Editing a nanobody against a Bifidobacterium phage protein

The target is a phage minor structural protein from Bifidobacterium, or possibly one domain of it. The site spans two helical stretches and nearby loops.

Target sequence: MNPIAQQLTIWAVTGIVTALGGYMLGWWRGYRRRADAMQAGVRVLLLCKLEQMQRDMVANDGIADNAAKRTAQLVYDSYHSLGGNGHGTQVNQDIQDAPIAPRKPQA

Starting nanobody: QVQLQESGGGLVQAGGSLRLSCAVSGITVSSAIMYWYRQAPGKQRELVAIIFRGGRTLYADSAKGRFTISRDNTKNTVYLQMDNLKPEDTAVYYCNAYYDNEDYWGQGTQVTVSS

Computed backbone of the complex, before any changes:
């Protein structure tokens, strides 16, 4: 095999492998970007849901029953797993700390 | 034993302001969730504002932008600043503390807003 043909073959193979690798990396980065955007979008929706549940608690005389607390905890766990920060933690904690029973004015 | 005493109510003209006080003894206000409720004659009790142990505040829609809940840990007192008062704000206002799974209530203070 003459040296020039061998050198050209090596460069052609290297160029093809590099192009395929670059294409695969670009495709992978695009895939990850879309997945990250979806994850961020879901995280925001879960935070909005937690904030809605907190407003509902205020409208319900400041009470969160056990079903509401369970639902808020499930929403929070998902929010946190998606990278949710301390604001959502505070909102969930406010719901969990709230009373579970009807409240009475002065006895 | 825990005791709450409201004060600062009275008669005020529409558009006026009042500051209610809730003096707390037996617990530290920062260790409880503190509430203001109100009850107009013939109506159900309504939550007005909350201040949580960490100092975070929430308001009912009827109170947003006009009422401010606050606390002074050195005086162990919770306040409700009520601005731009309207005749529909006329009610008995109650302070409540939620501490250690128990509710503690004050006696209430009358707020009357004349037109």
């Amino acid at each position: 095999m003459n040296p020039i043909a061998q050198q050209l073959t090596i460069w052609a193979v290297t160029g093809i492998v590099t192009a395929l690798g670059g294409y695969m990396l670009g495709w992978w980065r695009g895939y990850r970007r879309r997945a990250d955007a979806m994850q961020a979008g879901v995280r925001v929706l879960l935070l909005c849901k937690l904030e809605q549940m907190q407003r509902d608690m205020v409208a319900n005389d400041g009470i969160a029953d056990n079903a509401a607390k369970r639902t808020a905890q499930l929403v929070y766990d998902s929010y946190h797993s998606l990278g949710g920060n301390g604001h959502g933690t505070q909102v969930n904690q406010d719901i969990q700390d709230a009373p579970i029973a009807p409240r009475k004015p002065q006895a | 034993q825990v005791q709450l005493q409201e004060s600062g109510g009275g008669l005020v003209q529409a558009g006026g302001s009042l500051r209610l006080s809730c003096a707390v003894s037996g617990i530290t206000v920062s260790s409880a969730i503190m509430y203001w409720y109100r009850q107009a004659p013939g109506k159900q009790r309504e939550l007005v504002a909350i201040i949580f142990r960490g100092g975070r505040t929430l308001y009912a829609d009827s109170a947003k932008g006009r009422f401010t809940i606050s606390r002074d840990n050195t005086k162990n007192t919770v306040y409700l600043q009520m601005d731009n008062l309207k005749p529909e704000d006329t009610a008995v206002y109650y302070c409540n503390a939620y501490y250690d799974n128990e509710d503690y209530w004050g006696q209430g203070t009358q707020v009357t807003v004349s037109s």

Numbering runs sequentially along each chain, not by an antibody scheme. All structures here are modeled, so every binding effect is a prediction. Each candidate is built on the current lead, initially the starting nanobody, and compared with it. Edited residues always belong to the binder.

We begin in CDR3 with Asn96Arg, replacing a hydrogen-bond partner of target Arg103. With this edit, the target is predicted to find the binder a looser partner. No reliable pose emerges, perhaps because two positive charges now face each other.

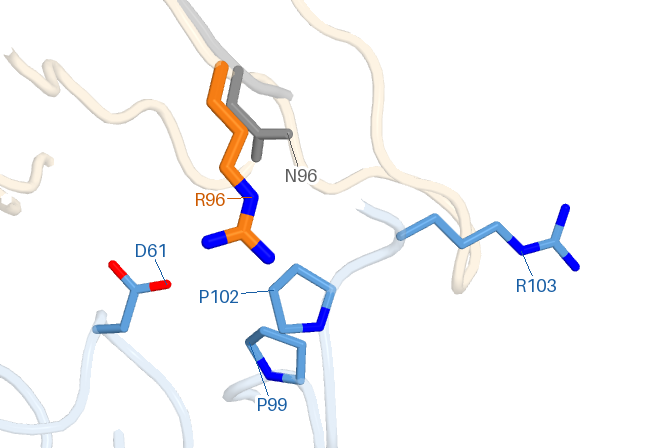
Asn96Arg near target Asp61 and Arg103, with the old side chain gray, the new one orange and target residues blue. Only one of the repeated predictions is pictured each time, with dashes for its possible hydrogen bonds; the text goes by what most predictions agree on, which may be fewer bonds.

Tyr35Glu changes a CDR1 ring resting against target Arg103. Our model suggests that it severely hinders recognition. The complex has no dependable geometry, and losing the ring may cost more than an opposite charge can repay.

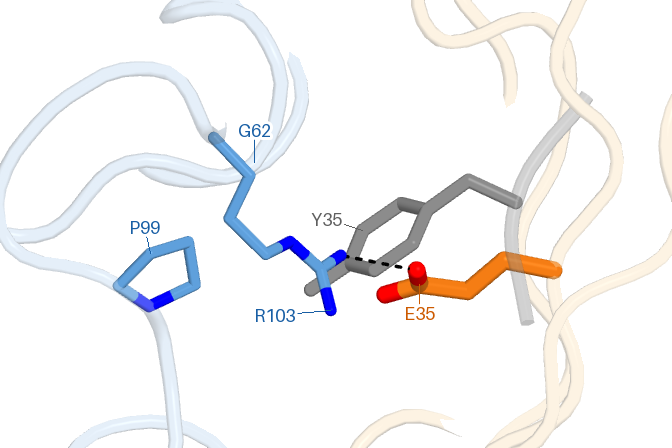
Tyr35Glu with target Gly62, Pro99 and Arg103.

In CDR2, Ile50Phe enlarges a residue that only grazes target Val58. In simulations, the variant is predicted to bind less favorably than the current lead. Phenylalanine does lie against target Met57 and Val58, so the contacts alone don't explain the loss.

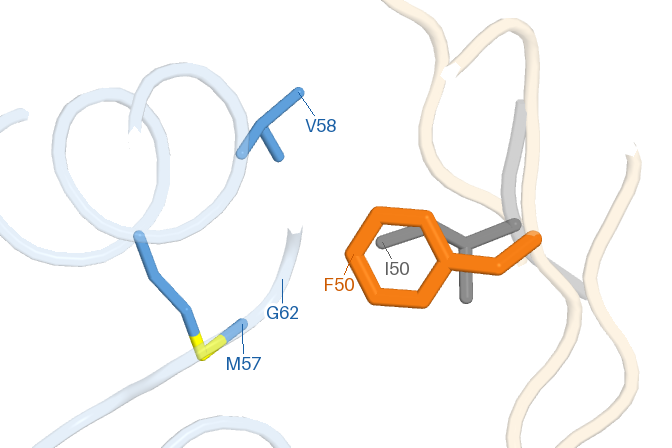
Ile50Phe with target Met57, Val58 and Gly62.

Ile50Lys puts a charge in that same spot beside target Val58. The binder is expected to bind much worse. The model finds no convincing pose, plausibly because lysine is costly to bury near hydrophobic side chains.

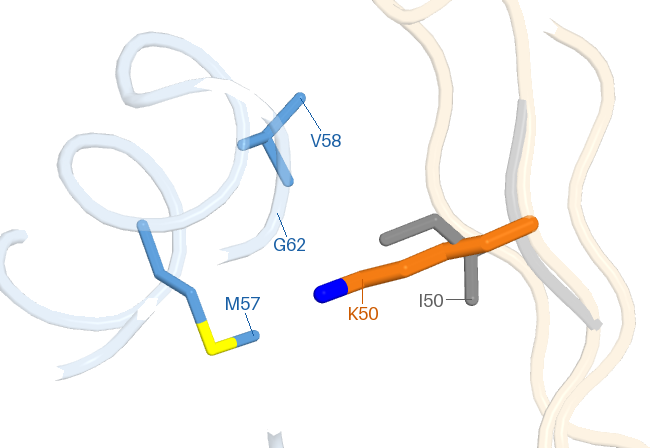
Ile50Lys, overlaid on the current lead's pose, with target Met57 and Val58.

Asp103Pro replaces the CDR3 residue that leans on target Arg103 and forms a salt bridge with it. The target should find this a looser partner, by prediction. Proline meets target Pro102 and Arg103, and binder Trp105 gains a backbone hydrogen bond. However, binder Tyr37 and Asn96 lose their hydrogen bonds to the arginine and Tyr35 shifts to target Pro99, a disruption that probably outweighs the gains.

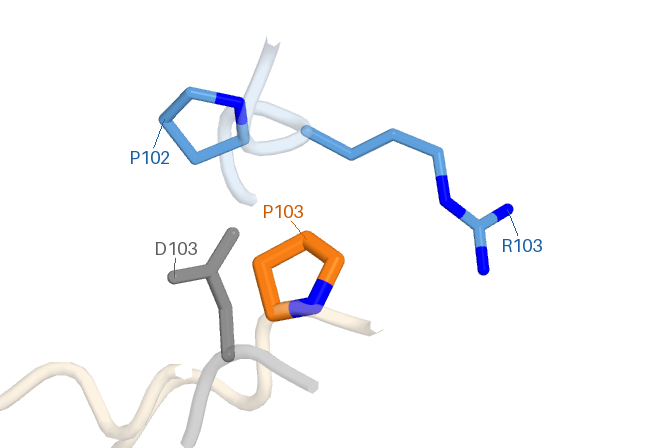
Asp103Pro with target Pro102 and Arg103.

Tyr98Arg and Asp103Glu come together, changing the CDR3 ring on target Pro99 and the salt-bridge partner of target Arg103. Our model suggests that the pair greatly hinders recognition. No trustworthy pose results, and neither edit can be singled out.

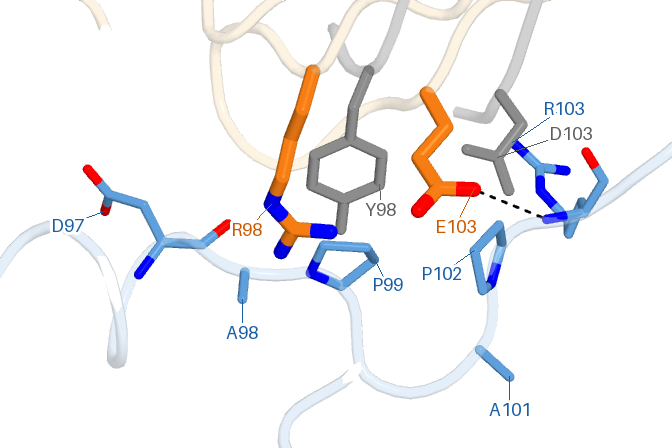
Tyr98Arg and Asp103Glu with target Pro99 and Arg103.

Asn96Lys revisits the hydrogen bond to target Arg103. The simulated variant is expected to bind far less favorably than the current lead. Its placement is uncertain, and as with arginine here, a long cation likely conflicts with the target's own.

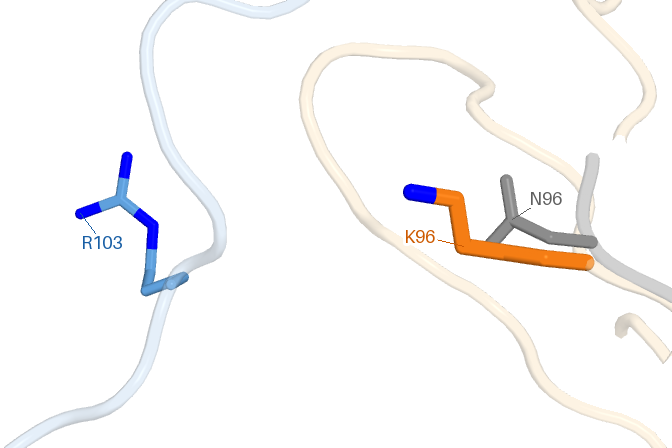
Asn96Lys with target Arg103.

Arg56Trp replaces a CDR2 residue that hydrogen bonds to target Gln54 and forms a salt bridge with target Asp94. Predicted binding is much worse. There is no credible pose, and the bulky ring may fit poorly among these polar helix residues.

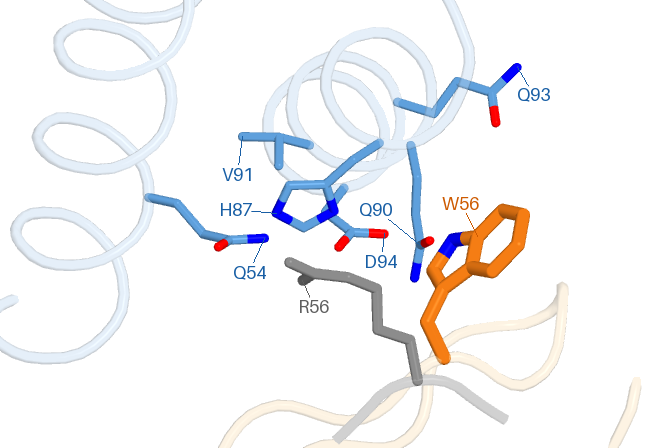
Arg56Trp with target Gln54, Gln90 and Asp94.

Tyr35Phe and Asp103Leu alter both a ring and a salt bridge on target Arg103. The target is expected to find this an essentially unchanged partner. Phenylalanine settles on target Pro99, leucine only brushes the arginine, and binder Asn96 loses its hydrogen bond. Hydrophobic packing may compensate, but the current lead stays.

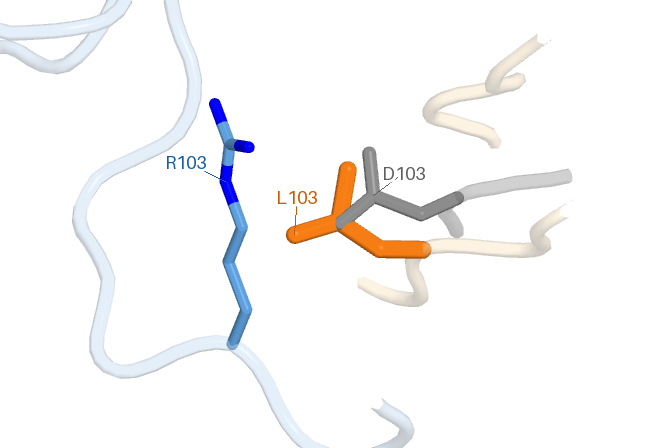
Asp103Leu with target Arg103.

Ile50Asn and Tyr98Phe change the light contact with target Val58 and the ring on target Pro99. Our model suggests that they hardly affect recognition. Both contacts persist, so the tyrosine's hydroxyl seems dispensable and position 50 appears to tolerate a small neutral amide. Neither edit is kept.

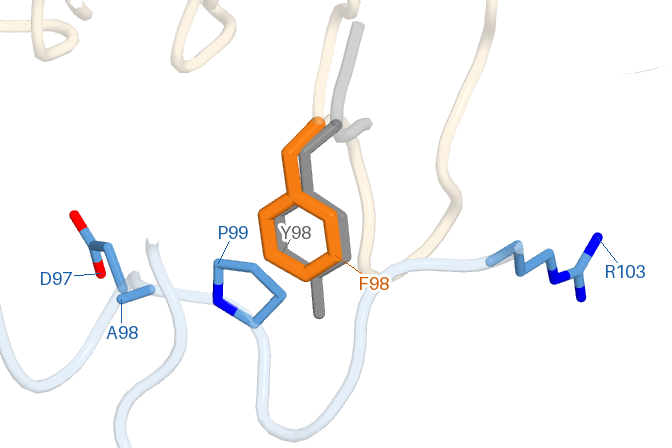
Tyr98Phe with target Asp97, Pro99 and Arg103.

Arg56Asn shortens the side chain reaching target Gln54 and Asp94. In simulations, this variant is predicted to bind more favorably, and it becomes the current lead. Asparagine hydrogen bonds to Asp94, while binder Phe52 now lies against target Gln54 and binder Tyr35 meets target Gly62, hydrogen bonding to its backbone. A compact donor probably lets its neighbors seat better, repaying the lost salt bridge.

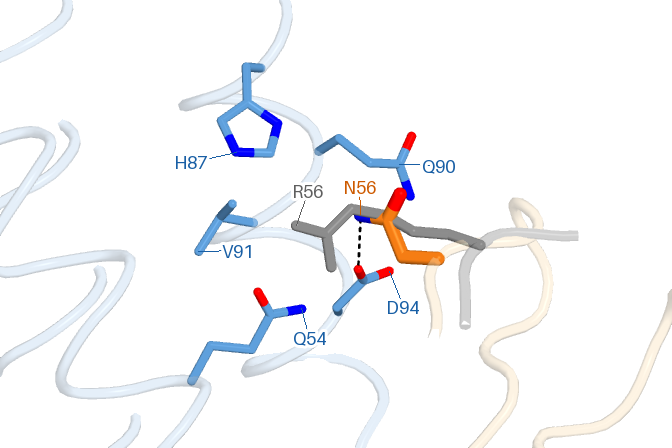
Arg56Asn with target Gln54, Gln90 and Asp94.

Arg53Lys swaps the CDR2 cation paired with target Asp97. The binder is predicted to bind about equally well. Lysine rests on the aspartate and preserves the salt bridge, suggesting that either positive residue serves. Arginine stays.

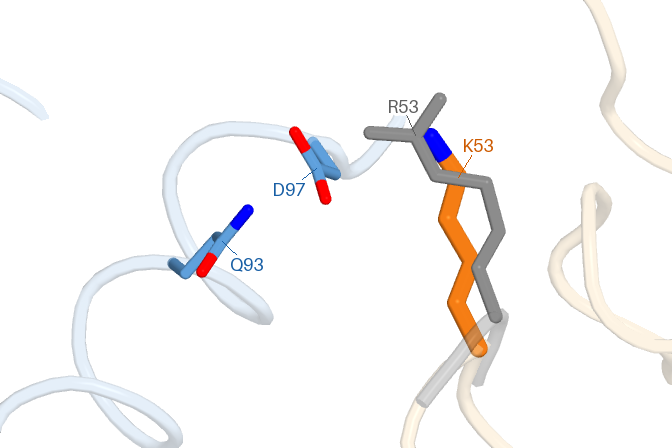
Arg53Lys with target Gln93 and Asp97.

Asp103Asn neutralizes the salt-bridge partner of target Arg103. The target is predicted to find this a much looser partner. A hydrogen bond replaces the bridge, and the recently gained contacts of binder Tyr35 and Phe52 disappear. Charge probably helps hold this arrangement, although leucine was tolerated alongside Tyr35Phe in the earlier design.

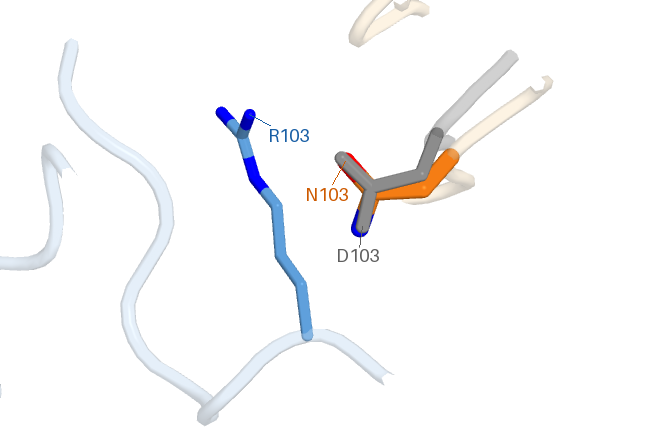
Asp103Asn with target Arg103.

Leu58Lys and Tyr98Leu change a CDR2 residue lying across target Gln54, Arg55 and Val58, and the ring on target Pro99. Our model suggests that they strongly hinder recognition. With no reliable pose, the cause could be a charge near Arg55, the missing ring, or both.

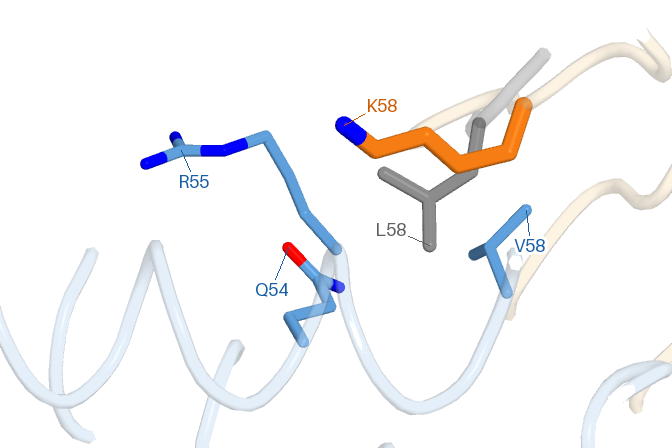
Leu58Lys with target Gln54, Arg55 and Val58.

Leu58Val trims the leucine on that same helical patch. The simulated variant is expected to bind about as favorably as the current lead, which stays. Valine reaches the same residues, binder Ile50 closes on target Val58, and binder Tyr37 moves its hydrogen bond from the backbone of target Asp61 to the side chain. A smaller hydrophobe seems sufficient.

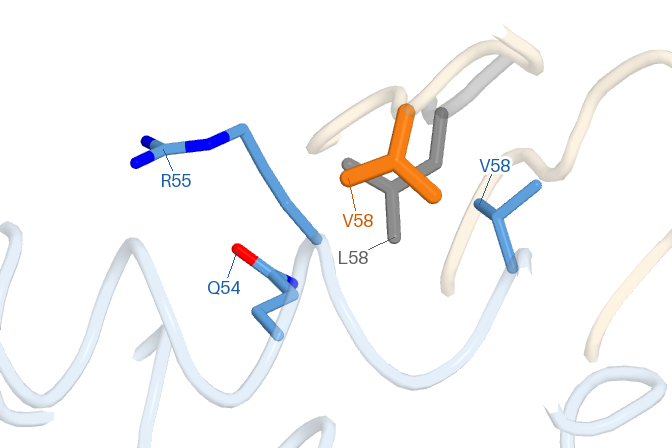
Leu58Val with target Gln54, Arg55 and Val58.

Gly54Ser, at a CDR2 position just skimming target Gln90, is combined with Leu58Val on the helical patch. The binder is expected to bind better, and both edits enter the current lead. Serine nestles against Gln90 and hydrogen bonds to target Asp94. Valine keeps target Gln54 and Arg55, and binder Tyr37 makes the same switch. Since Leu58Val alone changed little, serine likely supplies the gain.

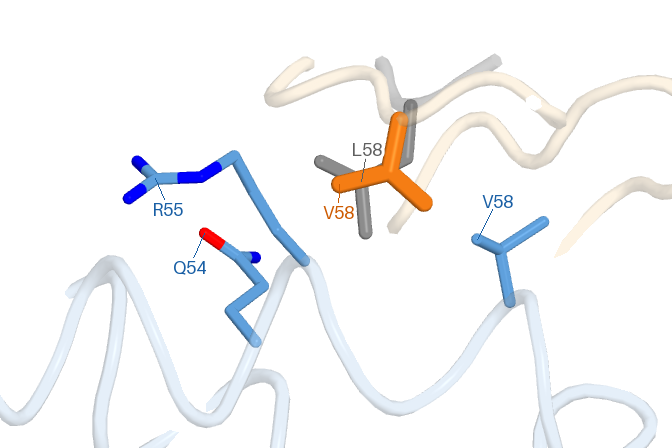
Leu58Val with target Gln54, Arg55 and Val58.

Asn56Glu replaces a hydrogen-bond partner of target Asp94. By prediction, the target finds this a far looser partner. No dependable pose appears, and glutamate presumably repels the aspartate while offering it no donor.

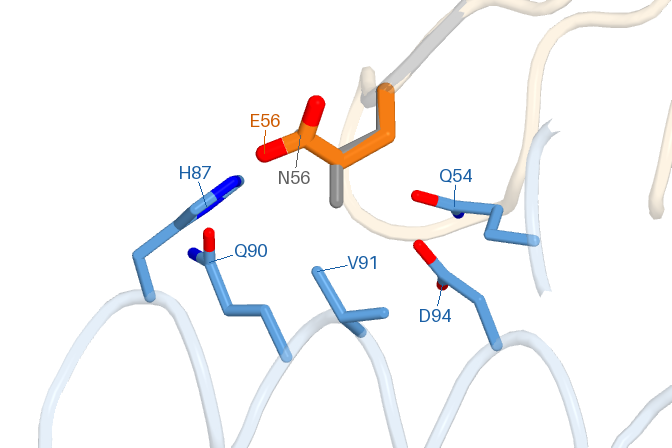
Asn56Glu, overlaid on the current lead's pose, with target Gln90 and Asp94.

Ile50Val and Tyr98Trp shrink a residue grazing target Val58 and Gly62 and enlarge the ring on target Pro99. Our model suggests that the pair hinders recognition. Tryptophan stays on Pro99 and hydrogen bonds to the backbone of target Asp97, while valine only brushes Val58. Binder Tyr37 loses its packing on target Asp61 and reverts to bonding its backbone, which may explain the loss without telling us which edit causes it.

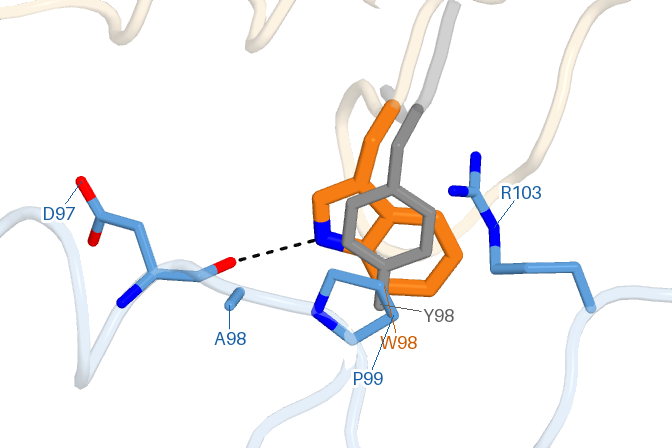
Tyr98Trp with target Asp97, Pro99 and Arg103.

The best design overall carries Gly54Ser, Arg56Asn and Leu58Val. It is predicted to bind far better than the start, with a confidently modeled interface.

Final nanobody: QVQLQESGGGLVQAGGSLRLSCAVSGITVSSAIMYWYRQAPGKQRELVAIIFRSGNTVYADSAKGRFTISRDNTKNTVYLQMDNLKPEDTAVYYCNAYYDNEDYWGQGTQVTVSS

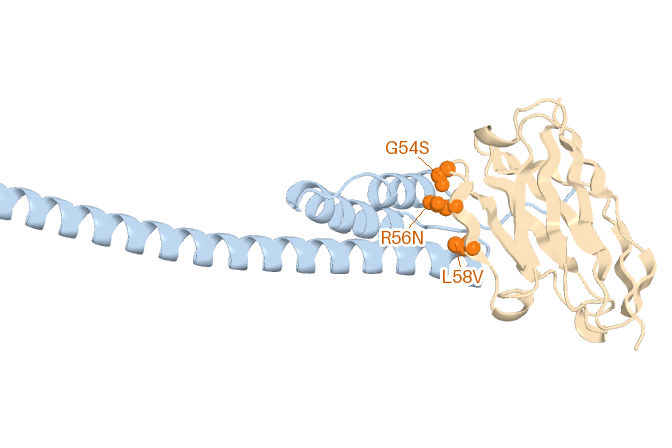
The final complex, with the target pale blue, the binder pale orange and side chains that differ from the start as orange spheres.

Along the target's helices, the predictions favor small neutral donors, binder Ser54 and Asn56, facing target Asp94, and arginine or lysine at binder position 53 facing target Asp97. Leucine or valine suits binder position 58, against target Gln54 and Arg55. Binder Ile33, Leu47 and Phe52 supply further packing, though none was varied.

On the loops, the predictions favor surrounding target Arg103 with binder Tyr35, Tyr37, Asn96 and Asp103, and laying tyrosine or phenylalanine at binder position 98 on target Pro99. Binder Tyr37 also holds target Asp61, while the framework's Trp105 and Gly106 meet the target's tail.

The modeled results argue against cations at binder position 96, phenylalanine or lysine at 50, glutamate at 35, tryptophan or glutamate at 56, and proline or asparagine at 103. They reward compact, chemically matched side chains that leave neighboring contacts room to form.